# Design review: a two-helix minibinder against single-stranded DNA-binding protein

Target, single-stranded DNA-binding protein (possibly one domain of it): MADINTATFTGRLGSDIELKCTQSGASVCSFSIAVERRKGKDEETATVDWIDCVAWRSTAEYLSTYYGKGRKIGVSGRLQTRIWEDKNGQKRKSVELIVESVTPCDSKRSDAAEQNVANIDHSDFEEIPGEDDLPF

Starting design, a 75-residue minibinder: SRLRRELRRLEMQMDQLFMRIQRLRAELKALQAALEDEDDKEIQRRIRRVNREILRNFREFDRVEDRFERVARRQ

The two are predicted to dock like this:
């Protein structure tokens, strides 16, 4: 029985999007987005939260084709944790958003992207590959 | 043409801004790692400064991108 796991962010692309291919032939990309944190009374300076994202198959191909560094973007999906061991043998934990949908946030560029997003929406359901199929 | 040269110039500006953002992000990661070793007010202050610079550079990126789009529409 699955629990609820969903997250939605808007932000700016903080890394290049490089499309890669797994051993099983699935397209994948990873990137990060810079999310500005609202200032409150207790916060005197702006803060940026960096959210690591992974996209698969048609979503990855769409992102690599239509989104570039610095662009505004909306993403939603599910969070996934990954435990790994660094070169020093220390265990590390990464948290990544597995992107399930992309929403244009830049009105001047969103018209073109919206036309193409409609073509890669949920009409072609994709199964998310297992952890062992990740190229990173 | 003159418009094509302007578009290339603006694109180079965006690339330079983005490279600066990447360097700032690397500095931020190093400062955050240093903070894990010791909670230090000077490190916290530098983190806040780097965050402000990151946002400032994204803001300038937006301005240049808007200009790029306006010039591109004149083609």
């Amino acid at each position: 029985m699955a629990d609820i796991n969903t997250a939605t962010f808007t932000g700016r692309l903080g890394s290049d999007i490089e499309l890669k291919c797994t051993q099983s032939g699935a397209s994948v990309c990873s990137f990060s987005i810079a999310v500005e944190r609202r200032k409150g009374k207790d916060e005197e300076t702006a803060t940026v939260d960096w959210i690591d994202c992974v996209a698969w198959r048609s979503t990855a191909e769409y992102l690599s084709t239509y989104y570039g560094k610095g662009r505004k973007i909306g993403v939603s999906g599910r969070l996934q944790t990954r435990i790994w061991e660094d070169k020093n043998g220390q265990k590390r934990k990464s948290v990544e958003l597995i992107v399930e949908s992309v929403t244009p946030c830049d009105s001047k560029r969103s018209d073109a992207a919206e036309q193409n997003v409609a073509n890669i929406d949920h009409s072609d359901f994709e199964e998310i590959p297992g952890e062992d199929d990740l190229p990173f | 043409s003159r418009l094509r040269r302007e578009l290339r110039r603006l694109e180079m500006q965006m690339d330079q801004l983005f490279m600066r953002i990447q360097r700032l992000r690397a500095e931020l990661k190093a400062l955050q790692a240093a903070l894990e070793d010791e909670d230090d007010k000077e490190i916290q202050r530098r983190i806040r400064r780097v965050n402000r610079e990151i946002l400032r550079n994204f803001r300038e990126f937006d301005r240049v991108e808007d200009r790029f789009e306006r010039v591109a529409r004149r083609q």

Nobody has measured binding here; every structure and every effect described below was computed by a prediction model.

## Helix 2 across the target's strands

Variant 1 carried two mutations on the binder's second helix, N51D and E69L. Predicted affinity was lower than for the starting design, which stayed the current lead. The binder's Asn51 had touched the target's Thr47, and Asp51 still did. Glu69 had rested against the target's Lys108 with its negative charge uncomfortably near Asp106; Leu69 kept the Lys108 contact, and the binder's Asp66 gained a salt bridge to that same lysine. Nothing in these contacts accounts for the drop.

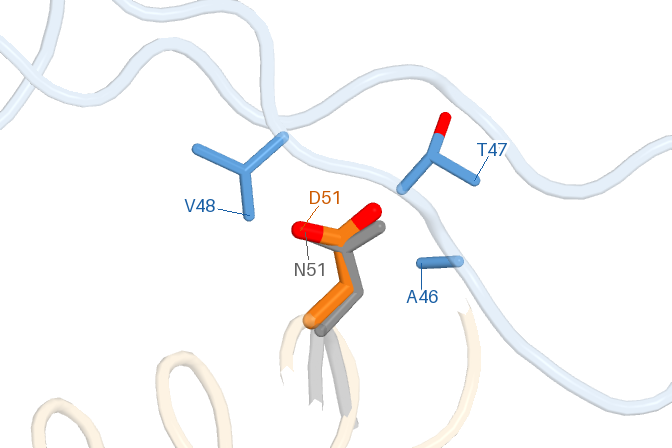
Close-up of N51D, with the old side chain in gray, the new one in orange and the target's Ala46, Thr47 and Val48 in blue. The close-ups each come from a single predicted structure, whose polar contacts are dashed; a bond that most other predictions lack is treated as absent in the text.

Variant 2 combined F58V and E65R, also on helix 2. By the model it was far less likely to bind, and the lead did not change. The binder's Phe58 had lain against the target's Arg12, Ala34 and Trp50, while Glu65 sat near Asp106, a like charge. With both mutations the model no longer placed the binder reliably, so there are no new contacts to read. Valine is smaller than phenylalanine and has no aromatic ring, which may have left the space by Trp50 poorly filled, but E65R could have contributed.

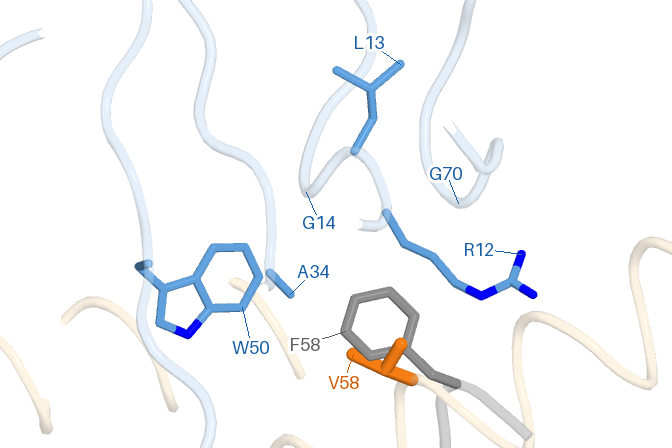
Close-up of F58V beside the target's Arg12, Leu13, Gly14, Ala34, Trp50 and Gly70.

Variant 3 tested I54L alone, one turn of helix before Phe58. Predicted affinity fell, and the starting design remained the lead. Ile54 had touched the target's Trp50, and Leu54 touched it too; the binder's Glu36 even gained a salt bridge to the target's Arg92. The two side chains are equally greasy and equal in size, differing only in where they branch, and the contacts do not show why that mattered.

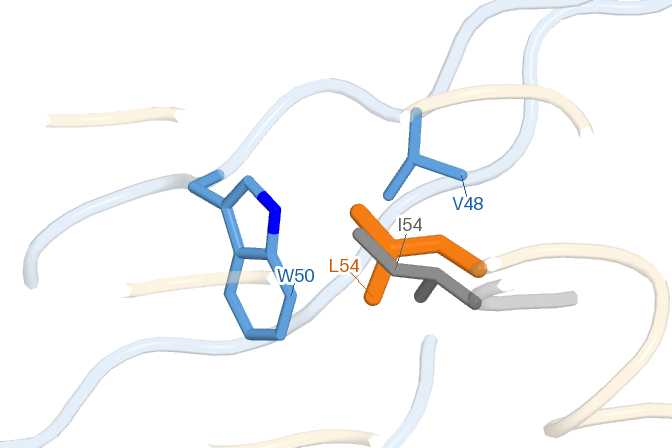
Close-up of I54L beside the target's Val48 and Trp50.

## Helix 2 from Thr47 to Gly70

Variant 4 brought together N51F, L55M and F61H. Its predicted affinity was much lower, so the lead was kept. In that lead, Asn51 met the target's Thr47, Leu55 covered Glu36, Ala46 and Val48, and Phe61 lay on Gly70. The model could not settle on a position for the changed binder. Three neighboring contacts had been altered at once, from a small polar group to a bulky ring at 51 and from a greasy ring to a more polar one at 61, and the blame cannot be divided among them.

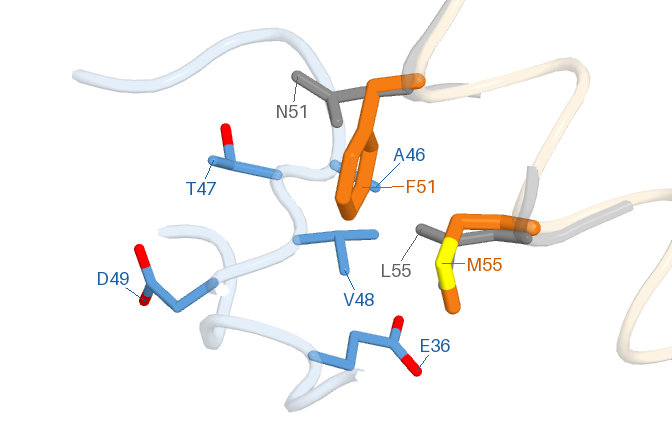
Close-up of N51F and L55M, with the variant laid onto the earlier design's pose, beside the target's Glu36, Ala46, Thr47, Val48 and Asp49.

Variant 5 paired R52K with D62M. The model rated it far less likely to bind, and the starting design stayed in front. The binder's Arg52 had no steady contact with the target, whereas Asp62 formed a salt bridge with the target's Arg12. Methionine has no charge with which to answer that arginine, a plausible reason for the loss, although R52K was present too and no dependable arrangement was predicted.

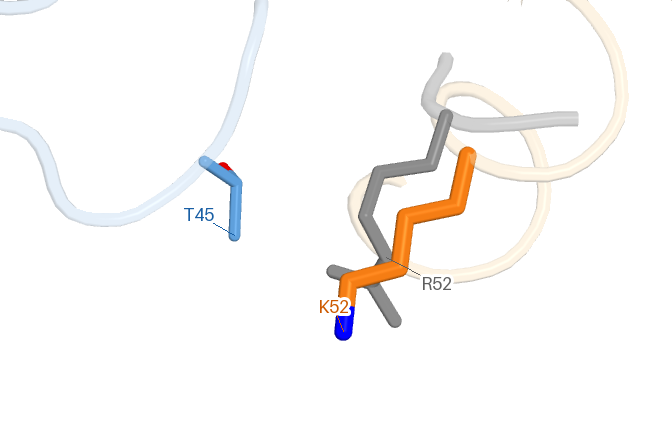
Close-up of R52K, with the variant laid onto the earlier design's pose, beside the target's Thr45.

## Helix 1 along Lys69, Gly70 and Trp50

Variant 6 moved to the first helix with F18M, R25K and L28H. Predicted affinity was higher, and all three mutations were carried forward in a new current lead. Phe18 had touched the target's Gly14, Ser15, Lys69 and Gly70; Met18 kept all but Ser15. Arg25 had contacted Trp50 and hydrogen-bonded to Ser32, and Lys25 kept only the Trp50 contact. His28 lightly touched Val48 as well as Trp50, which Leu28 had only grazed. The binder also shifted, bringing its Ile21 against Trp50. That resettling may have helped, but the gain cannot be assigned to any one mutation.

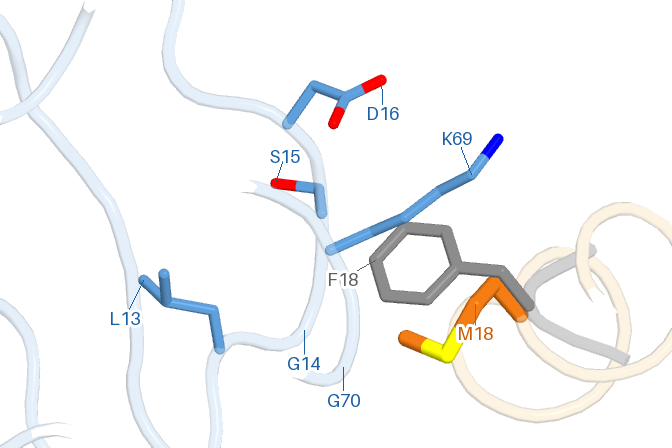
Close-up of F18M beside the target's Leu13, Gly14, Ser15, Asp16, Lys69 and Gly70.

Variant 7 changed a single residue of helix 1, D15Q. Predicted affinity dropped sharply, and the lead was unchanged. Asp15 had held the target's Lys69 in a salt bridge; Gln15, which is uncharged and longer, made no steady contact. On helix 2, the binder's Ile54 also lost its touch on Val48. Losing the attraction between opposite charges at Lys69 is the likeliest explanation.

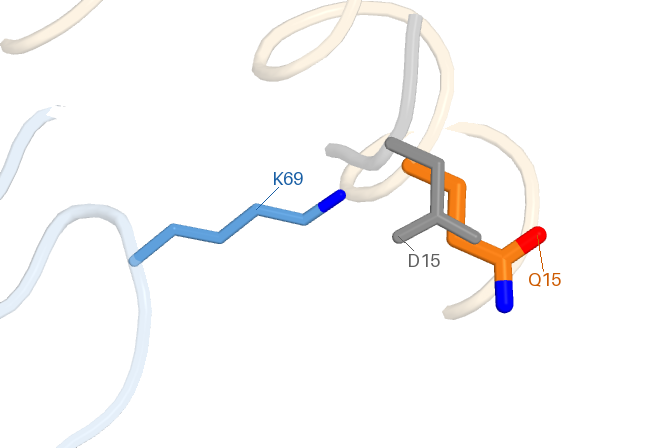
Close-up of D15Q beside the target's Lys69.

Variant 8 joined D15N to N51Q. Predicted affinity was about the same, so the lead stayed as it was. Asn15 replaced the salt bridge to the target's Lys69 with a hydrogen bond. Gln51 reproduced what Asn51 did in the lead, touching Thr47 and hydrogen-bonding to the backbone of Val48. Elsewhere, Ile54 lost Val48, and the binder's Glu65 and Glu69 lost salt bridges to the target's Arg109. Keeping a polar link to Lys69 may have offset part of those losses.

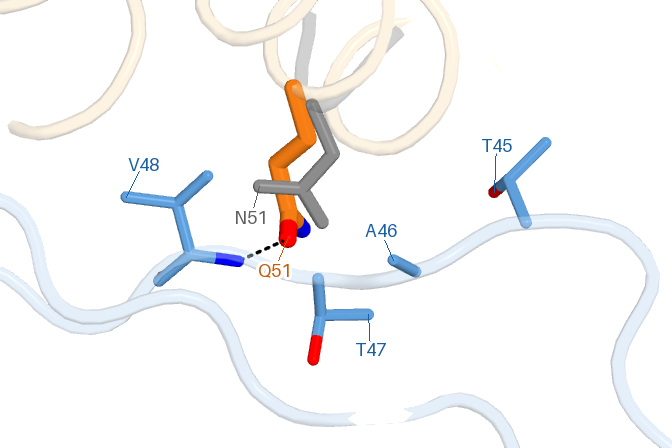
Close-up of N51Q beside the target's Thr45, Ala46, Thr47 and Val48.

## Charged and greasy contacts on both helices

Variant 9 carried K25L, D62Y and D66N. It was much less likely to bind, by the model, and was not adopted. In the lead, Lys25 lay on the target's Trp50, while Asp62 and Asp66 made salt bridges to Arg12 and Lys108. Two negative charges facing positive target residues were removed together, which probably hurt. The predicted placement was too uncertain to show what the new side chains did, and K25L may also have played a part.

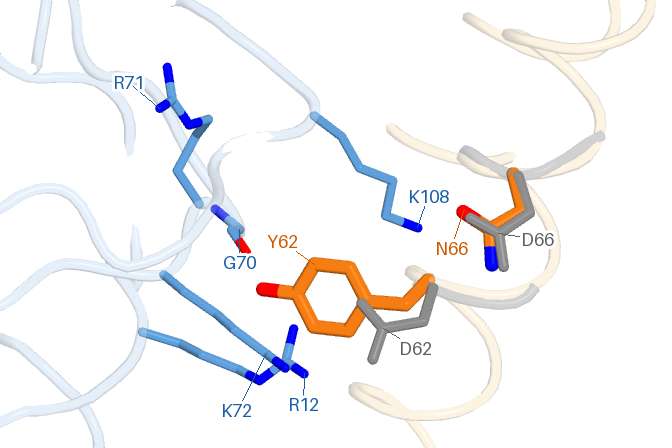
Close-up of D62Y and D66N, with the variant laid onto the earlier design's pose, beside the target's Arg12, Gly70, Arg71, Lys72 and Lys108.

Variant 10 combined K25R, F61Y and Q75L. Predicted affinity was far lower, and the lead held. Arg25 kept Trp50 and regained the hydrogen bond to the target's Ser32, Tyr61 still lay on Gly70, and residue 75 had no steady contact before or after. Yet the binder shifted. Its Glu36 gained a salt bridge to Arg92, Asn51 a hydrogen bond to Thr47 and Leu55 a contact with Thr47, while Asp15 lost Lys69, and Glu65 and Glu69 lost Arg109. The missing salt bridges may explain the fall; which mutation caused the shift is unknown.

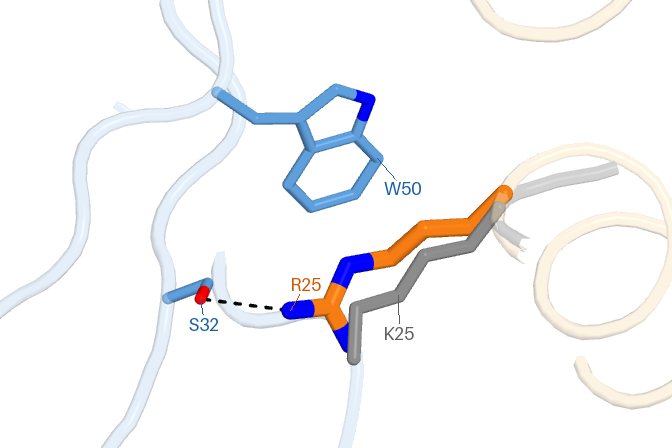
Close-up of K25R, with the old binder laid onto the new pose, beside the target's Ser32 and Trp50.

Variant 11 put R48Y and F58I together on helix 2. The model gave it a much lower predicted affinity, leaving the lead in place. Arg48 had only brushed the target's Thr45, but Phe58 spanned Arg12, Ala34 and Trp50. Isoleucine is greasy like phenylalanine but smaller and not aromatic, so it probably covered that patch less well. No trustworthy pose emerged to confirm this, and R48Y cannot be excluded as a cause.

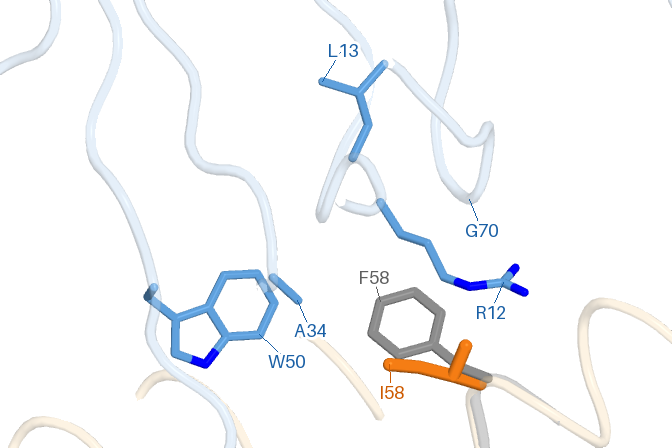
Close-up of F58I, with the variant laid onto the earlier design's pose, beside the target's Arg12, Leu13, Ala34, Trp50 and Gly70.

Variant 12 contained D15K, K25L and F61Y. It was far less likely to bind, by the model, and the lead was retained. Asp15 had bridged to the target's Lys69, Lys25 had covered Trp50, and Phe61 had lain on Gly70. D15K set a positive charge facing a positive one, and that repulsion is a likely contributor. With the complex poorly defined, the other two mutations cannot be judged separately.

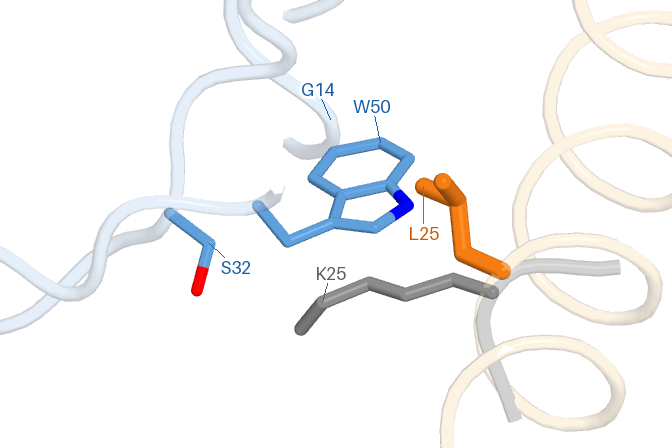
Close-up of K25L, with the variant laid onto the earlier design's pose, beside the target's Gly14, Ser32 and Trp50.

Variant 13 made one change on helix 1, K25E. Predicted affinity was much lower, and the lead did not move. Glu25 was hardly idle: it touched the target's Gly14 and Trp50 and hydrogen-bonded to Ser15, both side chain and backbone. But the binder shifted. Ile21 exchanged Trp50 for Gly14, Gln22 met Ser15, and Glu36 formed a hydrogen bond to Arg92 through its own backbone, while Met18 lost Gly14 and Asp15 lost its salt bridge to Lys69. The new polar contacts apparently did not repay those losses.

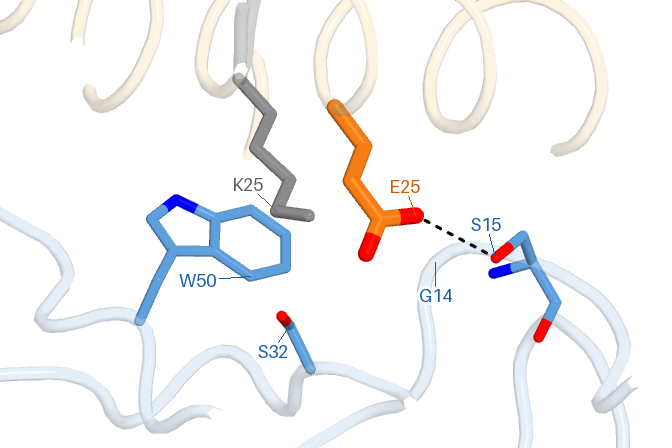
Close-up of K25E beside the target's Gly14, Ser15, Ser32 and Trp50.

Variant 14 paired R52I with L55T on helix 2. Predicted affinity fell steeply, and neither mutation was kept. Ile52 touched the target's Thr45, as Arg52 had. Leu55 had covered Glu36, Ala46 and Val48; Thr55 instead hydrogen-bonded to the backbone of Ala46. The binder shifted, with its Glu36 gaining a salt bridge to Arg92, Ile54 losing Val48, and Glu65 and Glu69 losing Arg109. Threonine is smaller and more polar than leucine, so lost greasy contact is a reasonable suspect, though not an isolated one.

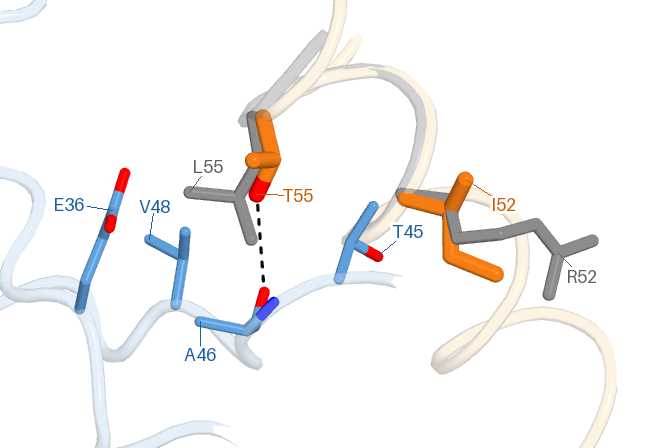
Close-up of R52I and L55T, with the old binder laid onto the new pose, beside the target's Glu36, Thr45, Ala46 and Val48.

## The Gly70 edge and the Thr47 strand

Variant 15 tested F61W alone, near the end of helix 2. Predicted affinity was higher, and F61W joined the current lead. Phe61 had lain on the target's Gly70; Trp61 kept that contact and added Lys69. This came despite Met18 losing Gly70 and Glu69 losing its salt bridge to Arg109. The larger aromatic surface probably made up the difference.

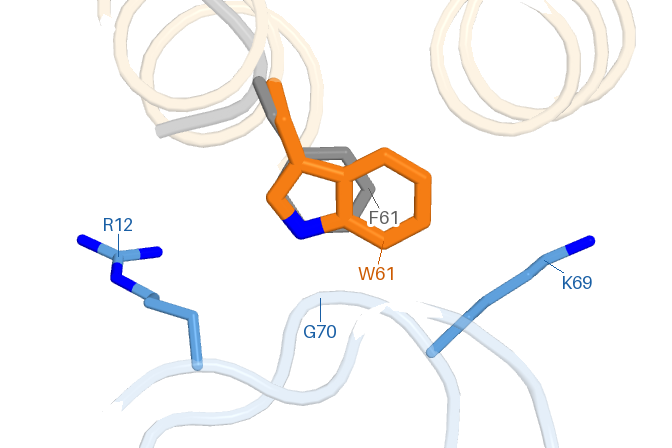
Close-up of F61W beside the target's Arg12, Lys69 and Gly70.

Variant 16 added R46Q and N51S. The model again gave a higher predicted affinity, and both mutations entered the lead. Residue 46 had no steady contact either way. Ser51 preserved everything Asn51 had done, touching the target's Thr47 and Val48 and hydrogen-bonding to the Val48 backbone. Nearby, the binder's Arg48 came to rest on Thr47 and Arg52 on Glu44, an oppositely charged partner. Those added contacts may account for the gain, but the two mutations were not separated.

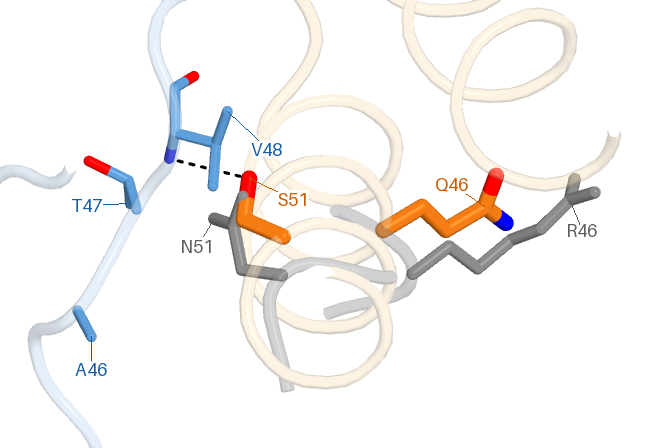
Close-up of R46Q and N51S beside the target's Ala46, Thr47 and Val48.

Variant 17 combined H28Q, F58L and E69D. Predicted affinity was far lower, and the lead stood. Gln28 kept His28's hydrogen bond to the target's Val48 backbone and formed another to Trp50, and Asp69 gained a salt bridge to Lys108. Leu58, however, touched only Arg12, where Phe58 had also reached Leu13, Ala34, Trp50 and Gly70. The binder shifted as well, losing Asp37's salt bridge to Arg92, Arg48's contact with Thr47 and Ser51's hydrogen bond to Val48. The shrunken contact at 58 is a likely cause, though not a proven one.

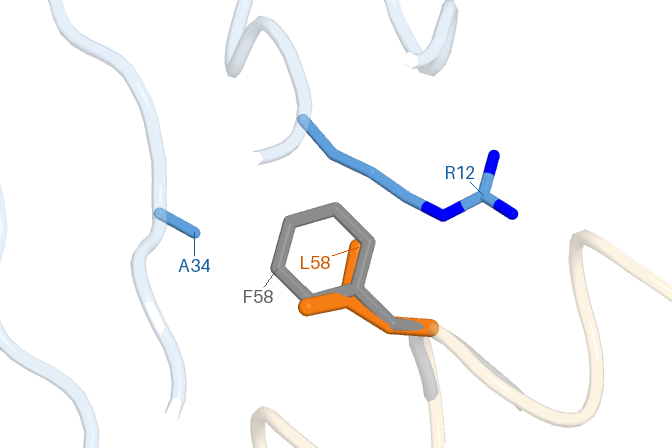
Close-up of F58L, with the old binder laid onto the new pose, beside the target's Arg12 and Ala34.

## The whole interface

The best design overall was the lead from variant 16, carrying F18M, R25K, L28H, R46Q, N51S and F61W. Its predicted affinity was much higher than the starting design's.

Final design: SRLRRELRRLEMQMDQLMMRIQRLKAEHKALQAALEDEDDKEIQRQIRRVSREILRNFREWDRVEDRFERVARRQ

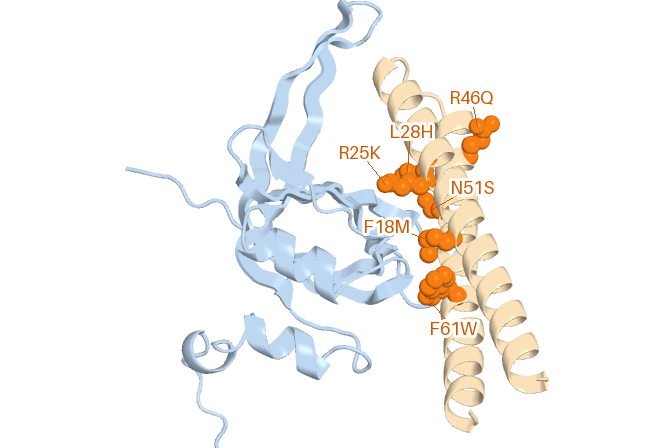
The whole final complex, with the target in pale blue, the binder in pale orange and the side chains that differ from the start as orange spheres.

## What this target wants from a binder

The predictions favored a greasy center framed by charges. At the center, Phe58 covered the target's Arg12, Leu13, Ala34, Trp50 and Gly70; valine, isoleucine and leucine all accompanied large losses, though always alongside other mutations. Leu55 and Ile54 supported it, and even I54L alone was unfavorable. Position 61 favored a broad aromatic: tryptophan, tested alone, improved on phenylalanine, while histidine and tyrosine appeared only in losing combinations.

Around that center, the predictions favored matching the target's positive residues. Asp15 suited Lys69; asparagine may be tolerated, but glutamine alone was poor, and lysine came with a large loss. Asp62 faced Arg12, and both variants that removed its charge fared badly, with other changes present. Lys25 lay on Trp50 and in the final design also hydrogen-bonded to Ser32; glutamate alone was clearly disfavored there. At 51, beside Thr47 and Val48, a small polar residue looked best, with serine part of a winning pair.

What the predictions advised against was trimming the central ring, dropping the negative charge opposite Arg12 or losing the polar link to Lys69. They also gave a caution: new hydrogen bonds or salt bridges did not rescue a variant whose binder had shifted away from these core contacts.